Engineer: The target is the probable flagellum biosynthesis repressor FlbT 2 from Bradyrhizobium diazoefficiens: MKISLRAGERIYINGAVLRVDRKVSVELVNDVMFLLEGQIMQASDATTAMRQLYFIVQLMLMNPTDVRDASALYGQHHAALVAVCESREMLDGLVAIDELVGATRYFEALKRIRALFPVEQAILAGVATDIPFEAA

The starting nanobody, numbered sequentially rather than by an antibody scheme, is: QLQLVESGGGLVQAGGSLRLSCTASGRTFLMGWFRQGPGKEREFVALIFVVNGSTYYADSVKGRFTISRDNAKNTLYLQMNSLKSEDTAVYYCAAIGYDDDTGIPSLYWGKGTRVTVSS

Here is the predicted structure of the unmutated complex.
């Protein structure tokens, strides 16, 4: 797998954090766990419940020695989301995420959570992106 | 490295109240309380997200405990009301902040403050 990194961009690879001083292309010649800087959620971006869930799972992936305590945070947050969720798509996603987290497949869980950000955004907007269906 | 200093623990009679405080030395974005009772594993009590103030509680403390934060003082609070003997524990402040060396989010712990609830 080839990865393009911009000047100053960071990558987390299997416990190491690397930063490049110029645009580079890096080939991962075998399978490893990694996060690109854009996949590492910052505190300022954890503004919604699903982004907060991402942030907690990200902690579990990046801090293996803290997984037990981070799992408690995850469990409380996930249960709160399930309790208030009215979207079938979101509920199905939350179930899939919980199965992945329970199987310690944190990177896959992060991908599933990120895929739900547009779904959450539509819900939070109250489906405000509804264009009145004024068909001619 | 982020440091967390708890205070406010002590001896209180059942039915009483205590307020715990935790001051953070640097930027945090999730803060919370855990507790460890005698002979028990550490358990979650409450958390708050700094960015929007969202709070979550363990079922065993809902309605009795309130977590809050003062942004100006960088201080986390736990108001504990209607205390029970089962609430006897060392209470630990926890926070997610950035690791000074790597810049990635990490979990940090205070030293703990003891709460003893007597009958």
């Amino acid at each position: 797998m080839k990865i393009s990194l911009r000047a100053g961009e960071r990558i987390y690879i299997n416990g190491a954090v690397l930063r490049v001083d110029r645009k580079v292309s890096v080939e991962l010649v075998n399978d490893v766990m990694f996060l690109l800087e854009g996949q590492i959620m910052q505190a300022s971006d954890a503004t919604t419940a699903m982004r907060q869930l991402y942030f907690i799972v990200q902690l579990m992936l990046m801090n293996p020695t803290d997984v037990r305590d981070a799992s408690a945070l995850y469990g409380q947050h996930h249960a709160a989301l399930v309790a208030v969720c009215e979207s079938r798509e979101m509920l199905d996603g939350l179930v899939a995420i919980d199965e992945l987290v329970g199987a310690t497949r944190y990177f896959e869980a992060l991908k599933r959570i990120r895929a739900l950000f547009p779904v959450e955004q539509a819900i939070l907007a109250g489906v405000a992106t509804d264009i009145p269906f004024e068909a001619a | 490295q982020l440091q967390l200093v708890e205070s406010g623990g002590g001896l209180v009679q059942a039915g009483g109240s205590l307020r715990l405080s935790c001051t953070a030395s640097g930027r945090t974005f999730l803060m919370g309380w855990f507790r460890q009772g005698p002979g028990k594993e550490r358990e979650f009590v409450a958390l708050i997200f700094v960015v929007n103030g969202s709070t979550y509680y363990a079922d065993s403390v809902k309605g009795r405990f309130t977590i809050s934060r003062d942004n100006a003082k960088n201080t986390l609070y736990l108001q504990m009301n209607s205390l029970k003997s089962e609430d006897t524990a060392v209470y630990y402040c926890a926070a997610i902040g950035y690791d000074d060396d790597t810049g990635i989010p990490s979990l940090y712990w205070g030293k703990g403050t003891r709460v003893t609830v007597s009958s």

How does it sit?

Analyst: All structures and binding effects here are computed predictions, not laboratory measurements. Binder Phe34, Phe44 and Leu47 gather around target Leu73, while binder Phe49 and Ile96 cover the target helix carrying Gln52, Phe55, Ile56 and Leu59. Binder Glu41 and Arg42 form salt bridges with target Arg68 and Asp69.

Engineer: Say we put serine in place of binder Ile104, which contacts target Tyr12, Val17 and Met62. Gain, loss, or no real change?

Analyst: No real change is predicted, so the parent stays. Serine only grazes target Val17 and Met62, though new contacts elsewhere may compensate.

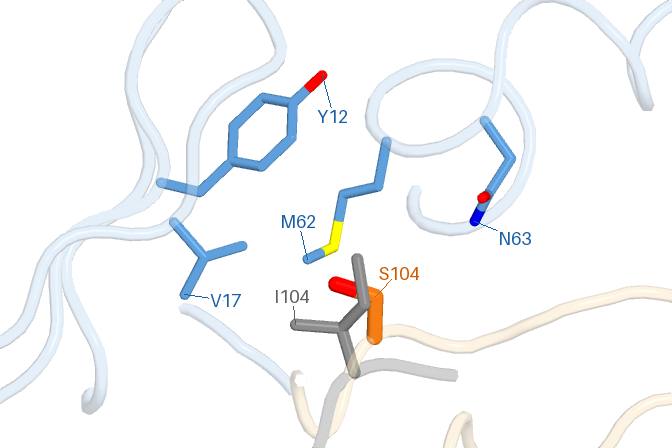
Serine (orange) in place of Ile104 (gray), with target Tyr12, Val17 and Met62 (blue). Here and below, any dashes link polar atoms that lie close in one sampled model; the text follows the consensus of the predictions, so the two can differ.

Engineer: Binder Pro105 rests on target Phe55, and its backbone hydrogen-bonds to target Asn63. Is aspartate in its place an upgrade?

Analyst: No, a predicted downgrade. Aspartate reaches target Gln42 and Ala43, but the pose shifts and binder Asn52 loses its hydrogen bond to target Gln52, which may outweigh that.

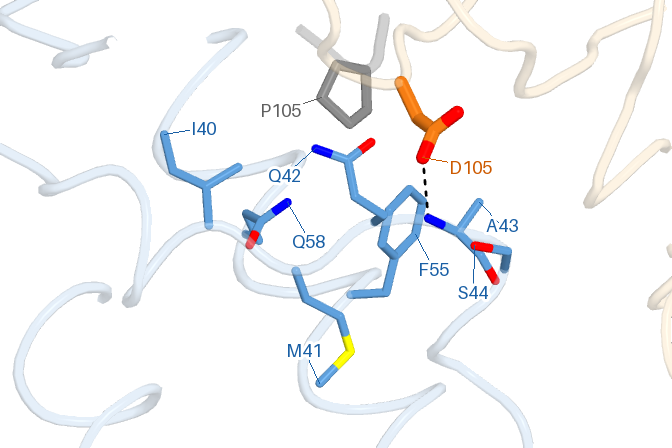
Aspartate in place of Pro105, with target Gln42, Ala43 and Phe55.

Engineer: Should I expect a boost from glycine in place of binder Arg27, which has no lasting target contact?

Analyst: No, expect no change. Glycine makes none either, so the interface probably depends little on this position.

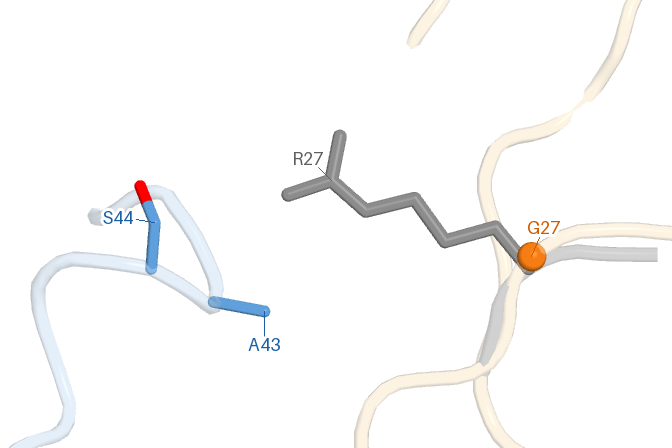
Glycine in place of Arg27, with target Ala43 and Ser44.

Engineer: Would ordering aspartates in place of both Phe29, on target Ala43, and Pro105, on target Phe55 and Asn63, give me a better binder?

Analyst: Yes, a better binder is predicted, and it becomes the parent. Both aspartates keep those contacts, leaving the gain unexplained. Asp105 alone ranks worse and Asp29 is untested alone, so the credit stays with the pair.

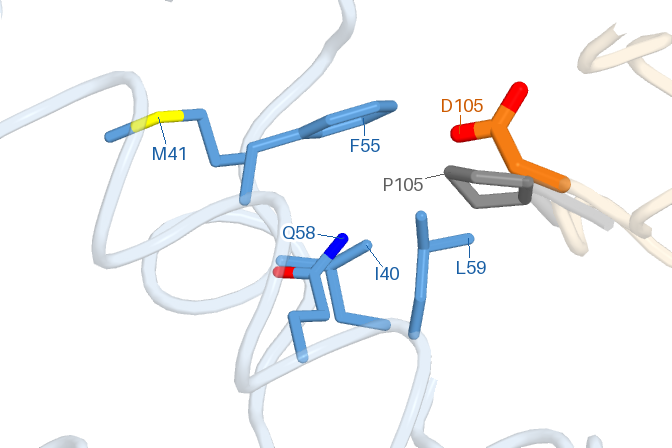
Aspartate in place of Pro105, with target Phe55, Gln58 and Leu59.

Engineer: Say we put tyrosine in place of binder Ser54, which grazes target Gln52. Gain, loss, or neither?

Analyst: A large predicted loss. Tyrosine reaches target Pro132, Phe133 and Ala135, the pose shifts, and hydrogen bonds to target Thr47 and Gln52 disappear. The ring may displace its neighbours.

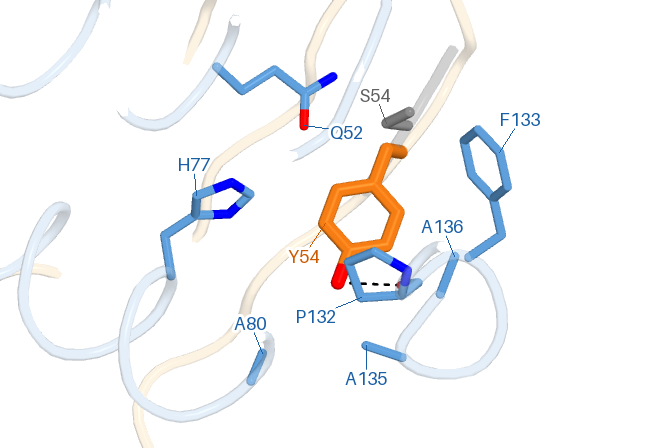
Tyrosine in place of Ser54, with target Gln52, Pro132 and Phe133.

Engineer: Is it an upgrade to combine leucine in place of Asp29, on target Ala43, with aspartate in place of Gly103, which brushes target Arg10?

Analyst: No, a large predicted downgrade. This candidate cannot be placed reliably on the target, and neither change can be singled out.

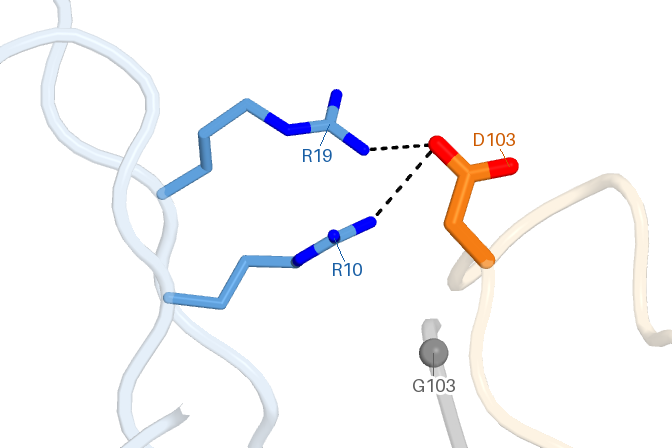
Aspartate in place of Gly103, with target Arg10 and Arg19.

Engineer: Should valine in place of binder Ile96, which lies against target Phe55 and Leu59, boost binding?

Analyst: Yes, a boost is predicted, and this becomes the parent. Valine keeps both contacts. Its smaller branched side chain may fit more comfortably, though the contacts don't show why.

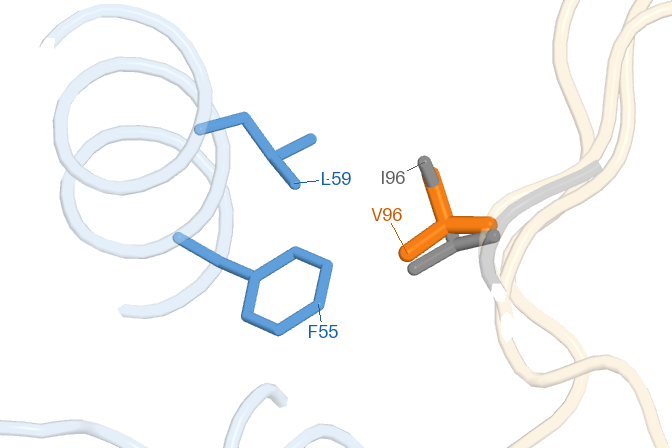
Valine in place of Ile96, with target Phe55 and Leu59.

Engineer: Would arginine in place of Ser106, which skims target Asn63, give me a better binder?

Analyst: No, an equivalent one is predicted. Arginine also only skims that residue, so its charge apparently finds no partner.

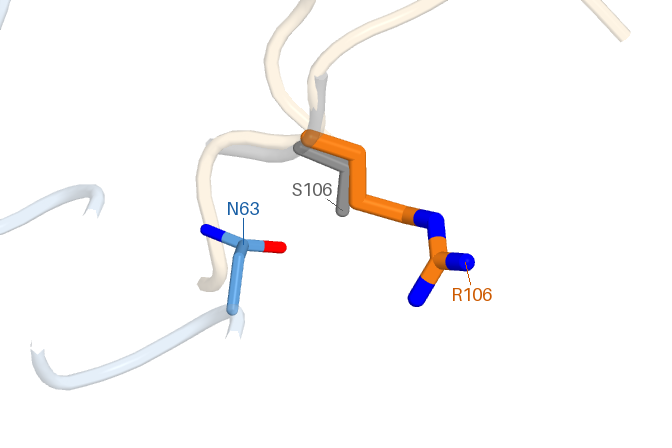
Arginine in place of Ser106, with target Asn63.

Engineer: In this parent, Ser54 hydrogen-bonds to target Gln52. Say we put tyrosine in its place here. Gain, loss, or neither?

Analyst: A large predicted loss. Tyrosine meets target Ala135 and Ala136, while binder Phe34 and Phe44 leave target Leu73. In both settings, its bulk seems to disturb contacts elsewhere.

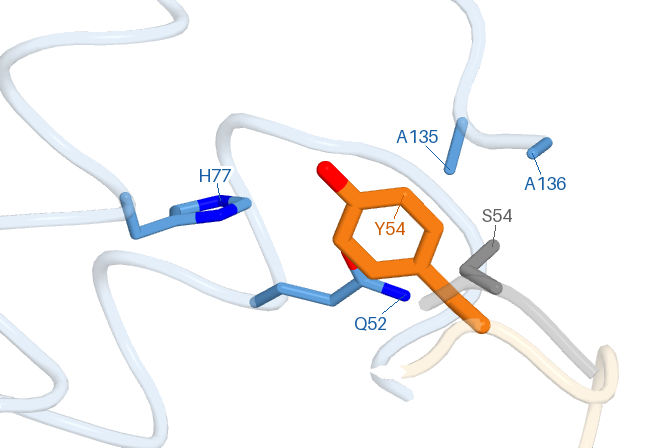
Tyrosine in place of Ser54, with target Gln52, Ala135 and Ala136.

Engineer: Is isoleucine in place of binder Leu107, which touches target Asp66, an upgrade?

Analyst: No, more of a sidegrade in the predictions. Isoleucine keeps that contact, probably because it is similar in size and chemistry.

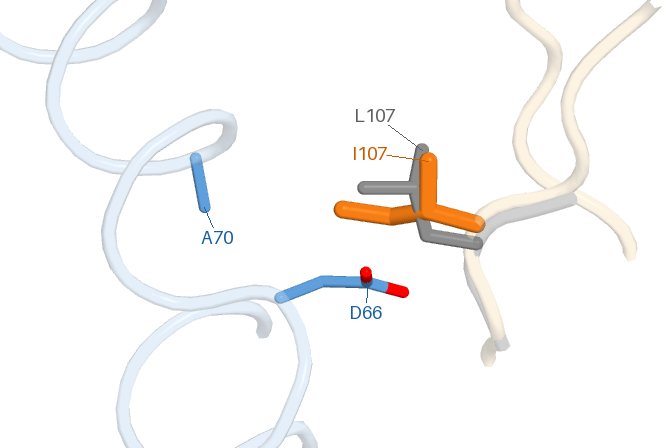
Isoleucine in place of Leu107, with target Asp66 and Ala70.

Engineer: Binder Asn52 hydrogen-bonds to the backbone of target Thr47. Should I expect a boost from serine in its place?

Analyst: No, expect a decline. Serine bonds to target Gln52 instead, and binder Asp105 leaves target Phe55. Serine may be too short for the original bond.

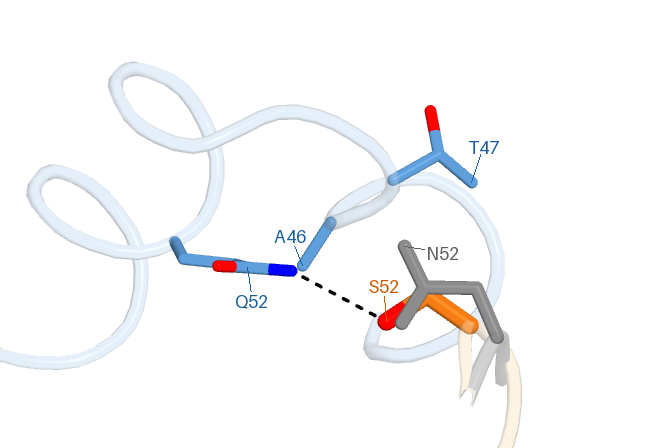
Serine in place of Asn52, with target Thr47 and Gln52.

Engineer: Would glutamate in place of Ile104, now against target Tyr12 and Met62, give me a better binder?

Analyst: No, a far worse one is predicted. Glutamate lies against target Val17 and Met62. Since serine is tolerated in the starting design, the likely problem is charge on a hydrophobic patch.

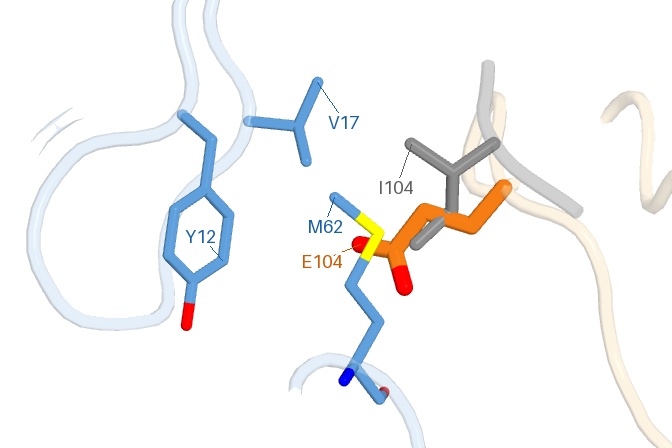
Glutamate in place of Ile104, with target Tyr12, Val17 and Met62.

Engineer: Say we put histidine in place of Val51, on target Ser44 and Thr47, and leucine in place of Thr102, which grazes target Val17. Gain, loss, or neither?

Analyst: A large predicted loss. No dependable pose emerges, and either change could be responsible.

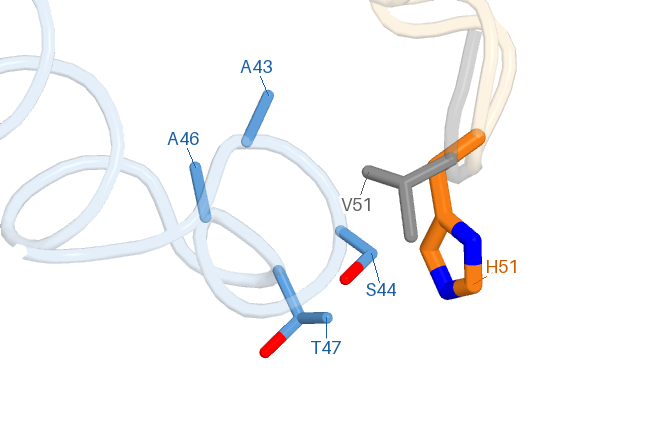
Histidine in place of Val51, with target Ser44 and Thr47.

Engineer: Is threonine in place of Val51, against those same two target residues, an upgrade?

Analyst: No, a predicted downgrade. Threonine only brushes target Ala43, Ser44 and Ala46. Its shape resembles valine's, suggesting that a hydroxyl suits this spot less than a methyl.

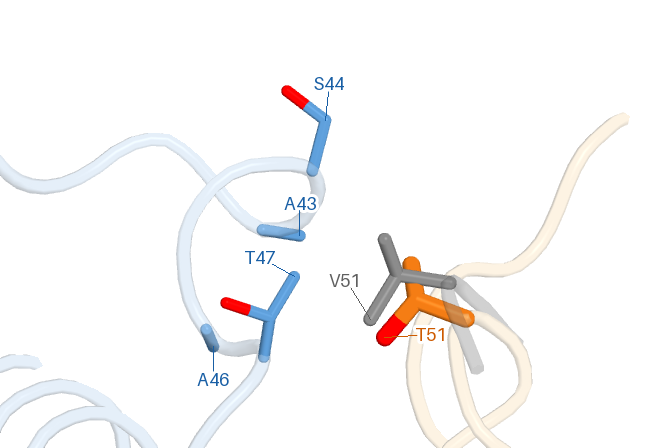
Threonine in place of Val51, with target Ala43, Ser44 and Ala46.

Engineer: Should tryptophan in place of binder Leu30, which now contacts target Phe55, boost binding?

Analyst: No, expect a steep decline. The binder's placement becomes uncertain, perhaps because the double ring is too large to fit.

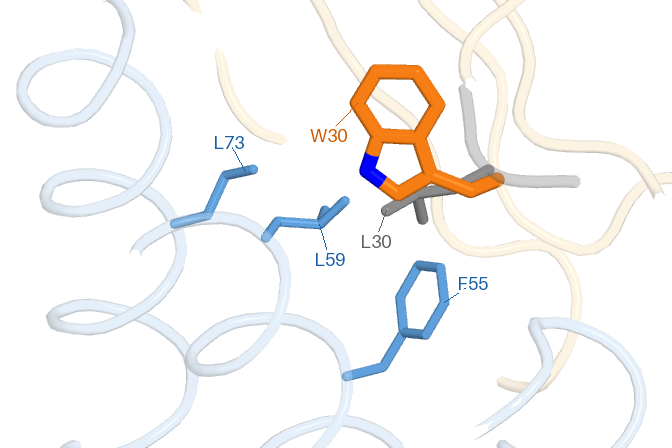
Tryptophan in place of Leu30, with target Phe55, Leu59 and Leu73.

Engineer: Would methionine in place of Asp29, on target Ala43, give me a better binder?

Analyst: No, an equivalent one is predicted. Methionine keeps that contact, so a negative charge seems unnecessary here.

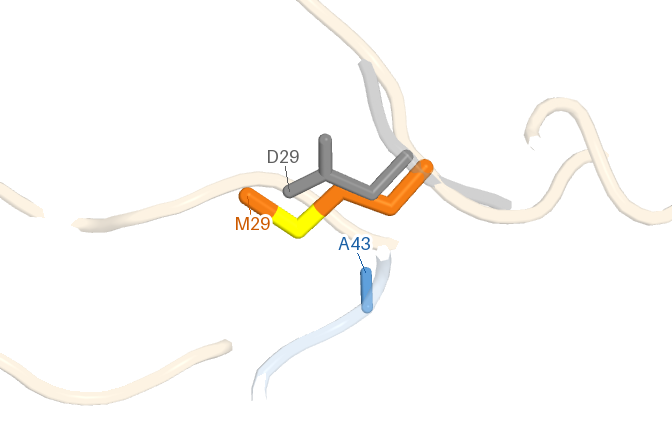
Methionine in place of Asp29, with target Ala43.

Engineer: Say we put valines in place of Phe49, on target Gln52 and Ile56, and Ile104, on target Tyr12 and Met62. Gain, loss, or neither?

Analyst: A large predicted loss, with no reliable pose. The earlier tolerance of Ser104 casts suspicion on losing the Phe49 ring, but that change is never isolated.

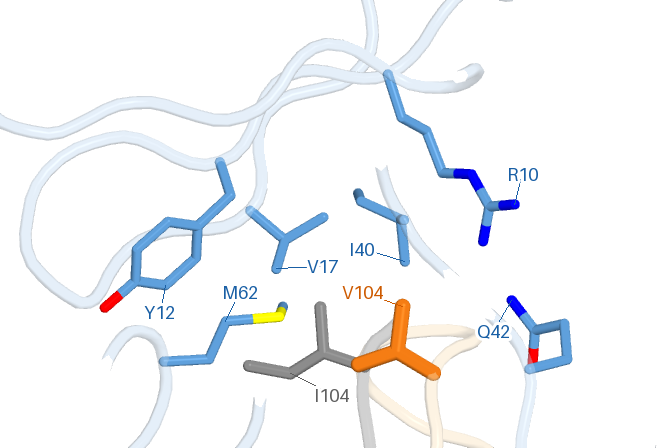
Valine in place of Ile104, with target Tyr12, Val17 and Met62.

Engineer: Binder Asp105 touches target Phe55, and its backbone bonds to target Asn63. Is tyrosine in its place an upgrade?

Analyst: Yes, a predicted upgrade, and it is carried forward. Tyrosine keeps both contacts, lies against target Gln42 and Ala43, and hydrogen-bonds to Gln42 and the Ala43 backbone. A ring tipped with a hydroxyl probably suits this partly hydrophobic, partly polar site. The backbones of binder Asp100 and Asp101 also gain bonds to target Arg10.

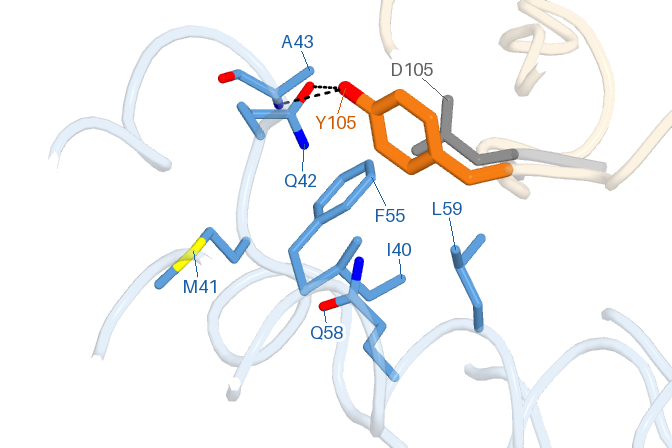
Tyrosine in place of Asp105, with target Gln42, Ala43 and Phe55.

Engineer: Which candidate is best overall?

Analyst: The one with Asp29, Val96 and Tyr105, predicted to bind far better than the start, with a confidently modelled interface: QLQLVESGGGLVQAGGSLRLSCTASGRTDLMGWFRQGPGKEREFVALIFVVNGSTYYADSVKGRFTISRDNAKNTLYLQMNSLKSEDTAVYYCAAVGYDDDTGIYSLYWGKGTRVTVSS

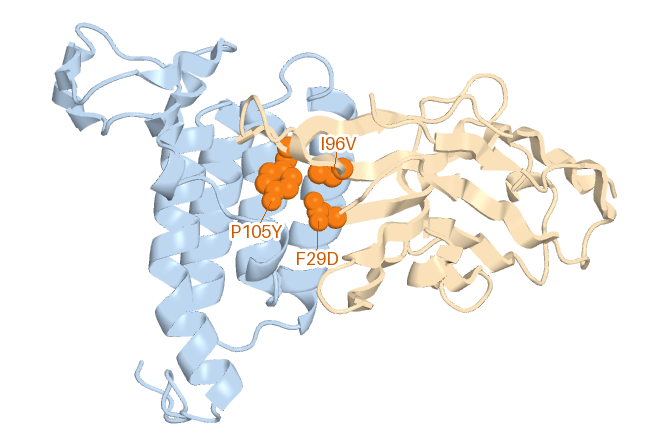
The final complex, with the target pale blue, the binder pale orange and changed side chains as orange spheres.

Engineer: What does this target want from a binder?

Analyst: The predictions favor hydrophobic cover for its helices: binder Phe34, Phe44 and Leu47 around target Leu73, binder Phe49 on target Ile56, and moderately sized Leu30 and Val96 from the binder on target Phe55. The first three are never varied, so their role is inferred from contacts.

Elsewhere on the binder, they favor tyrosine at 105 for packing plus hydrogen bonds, nonpolar valine at 51, asparagine at 52 to reach the target backbone, a small residue at 54 and an uncharged one at 104. Positions 27, 29, 106 and 107 each tolerate a substitution. The predictions argue most strongly against tryptophan at 30, tyrosine at 54 and glutamate at 104.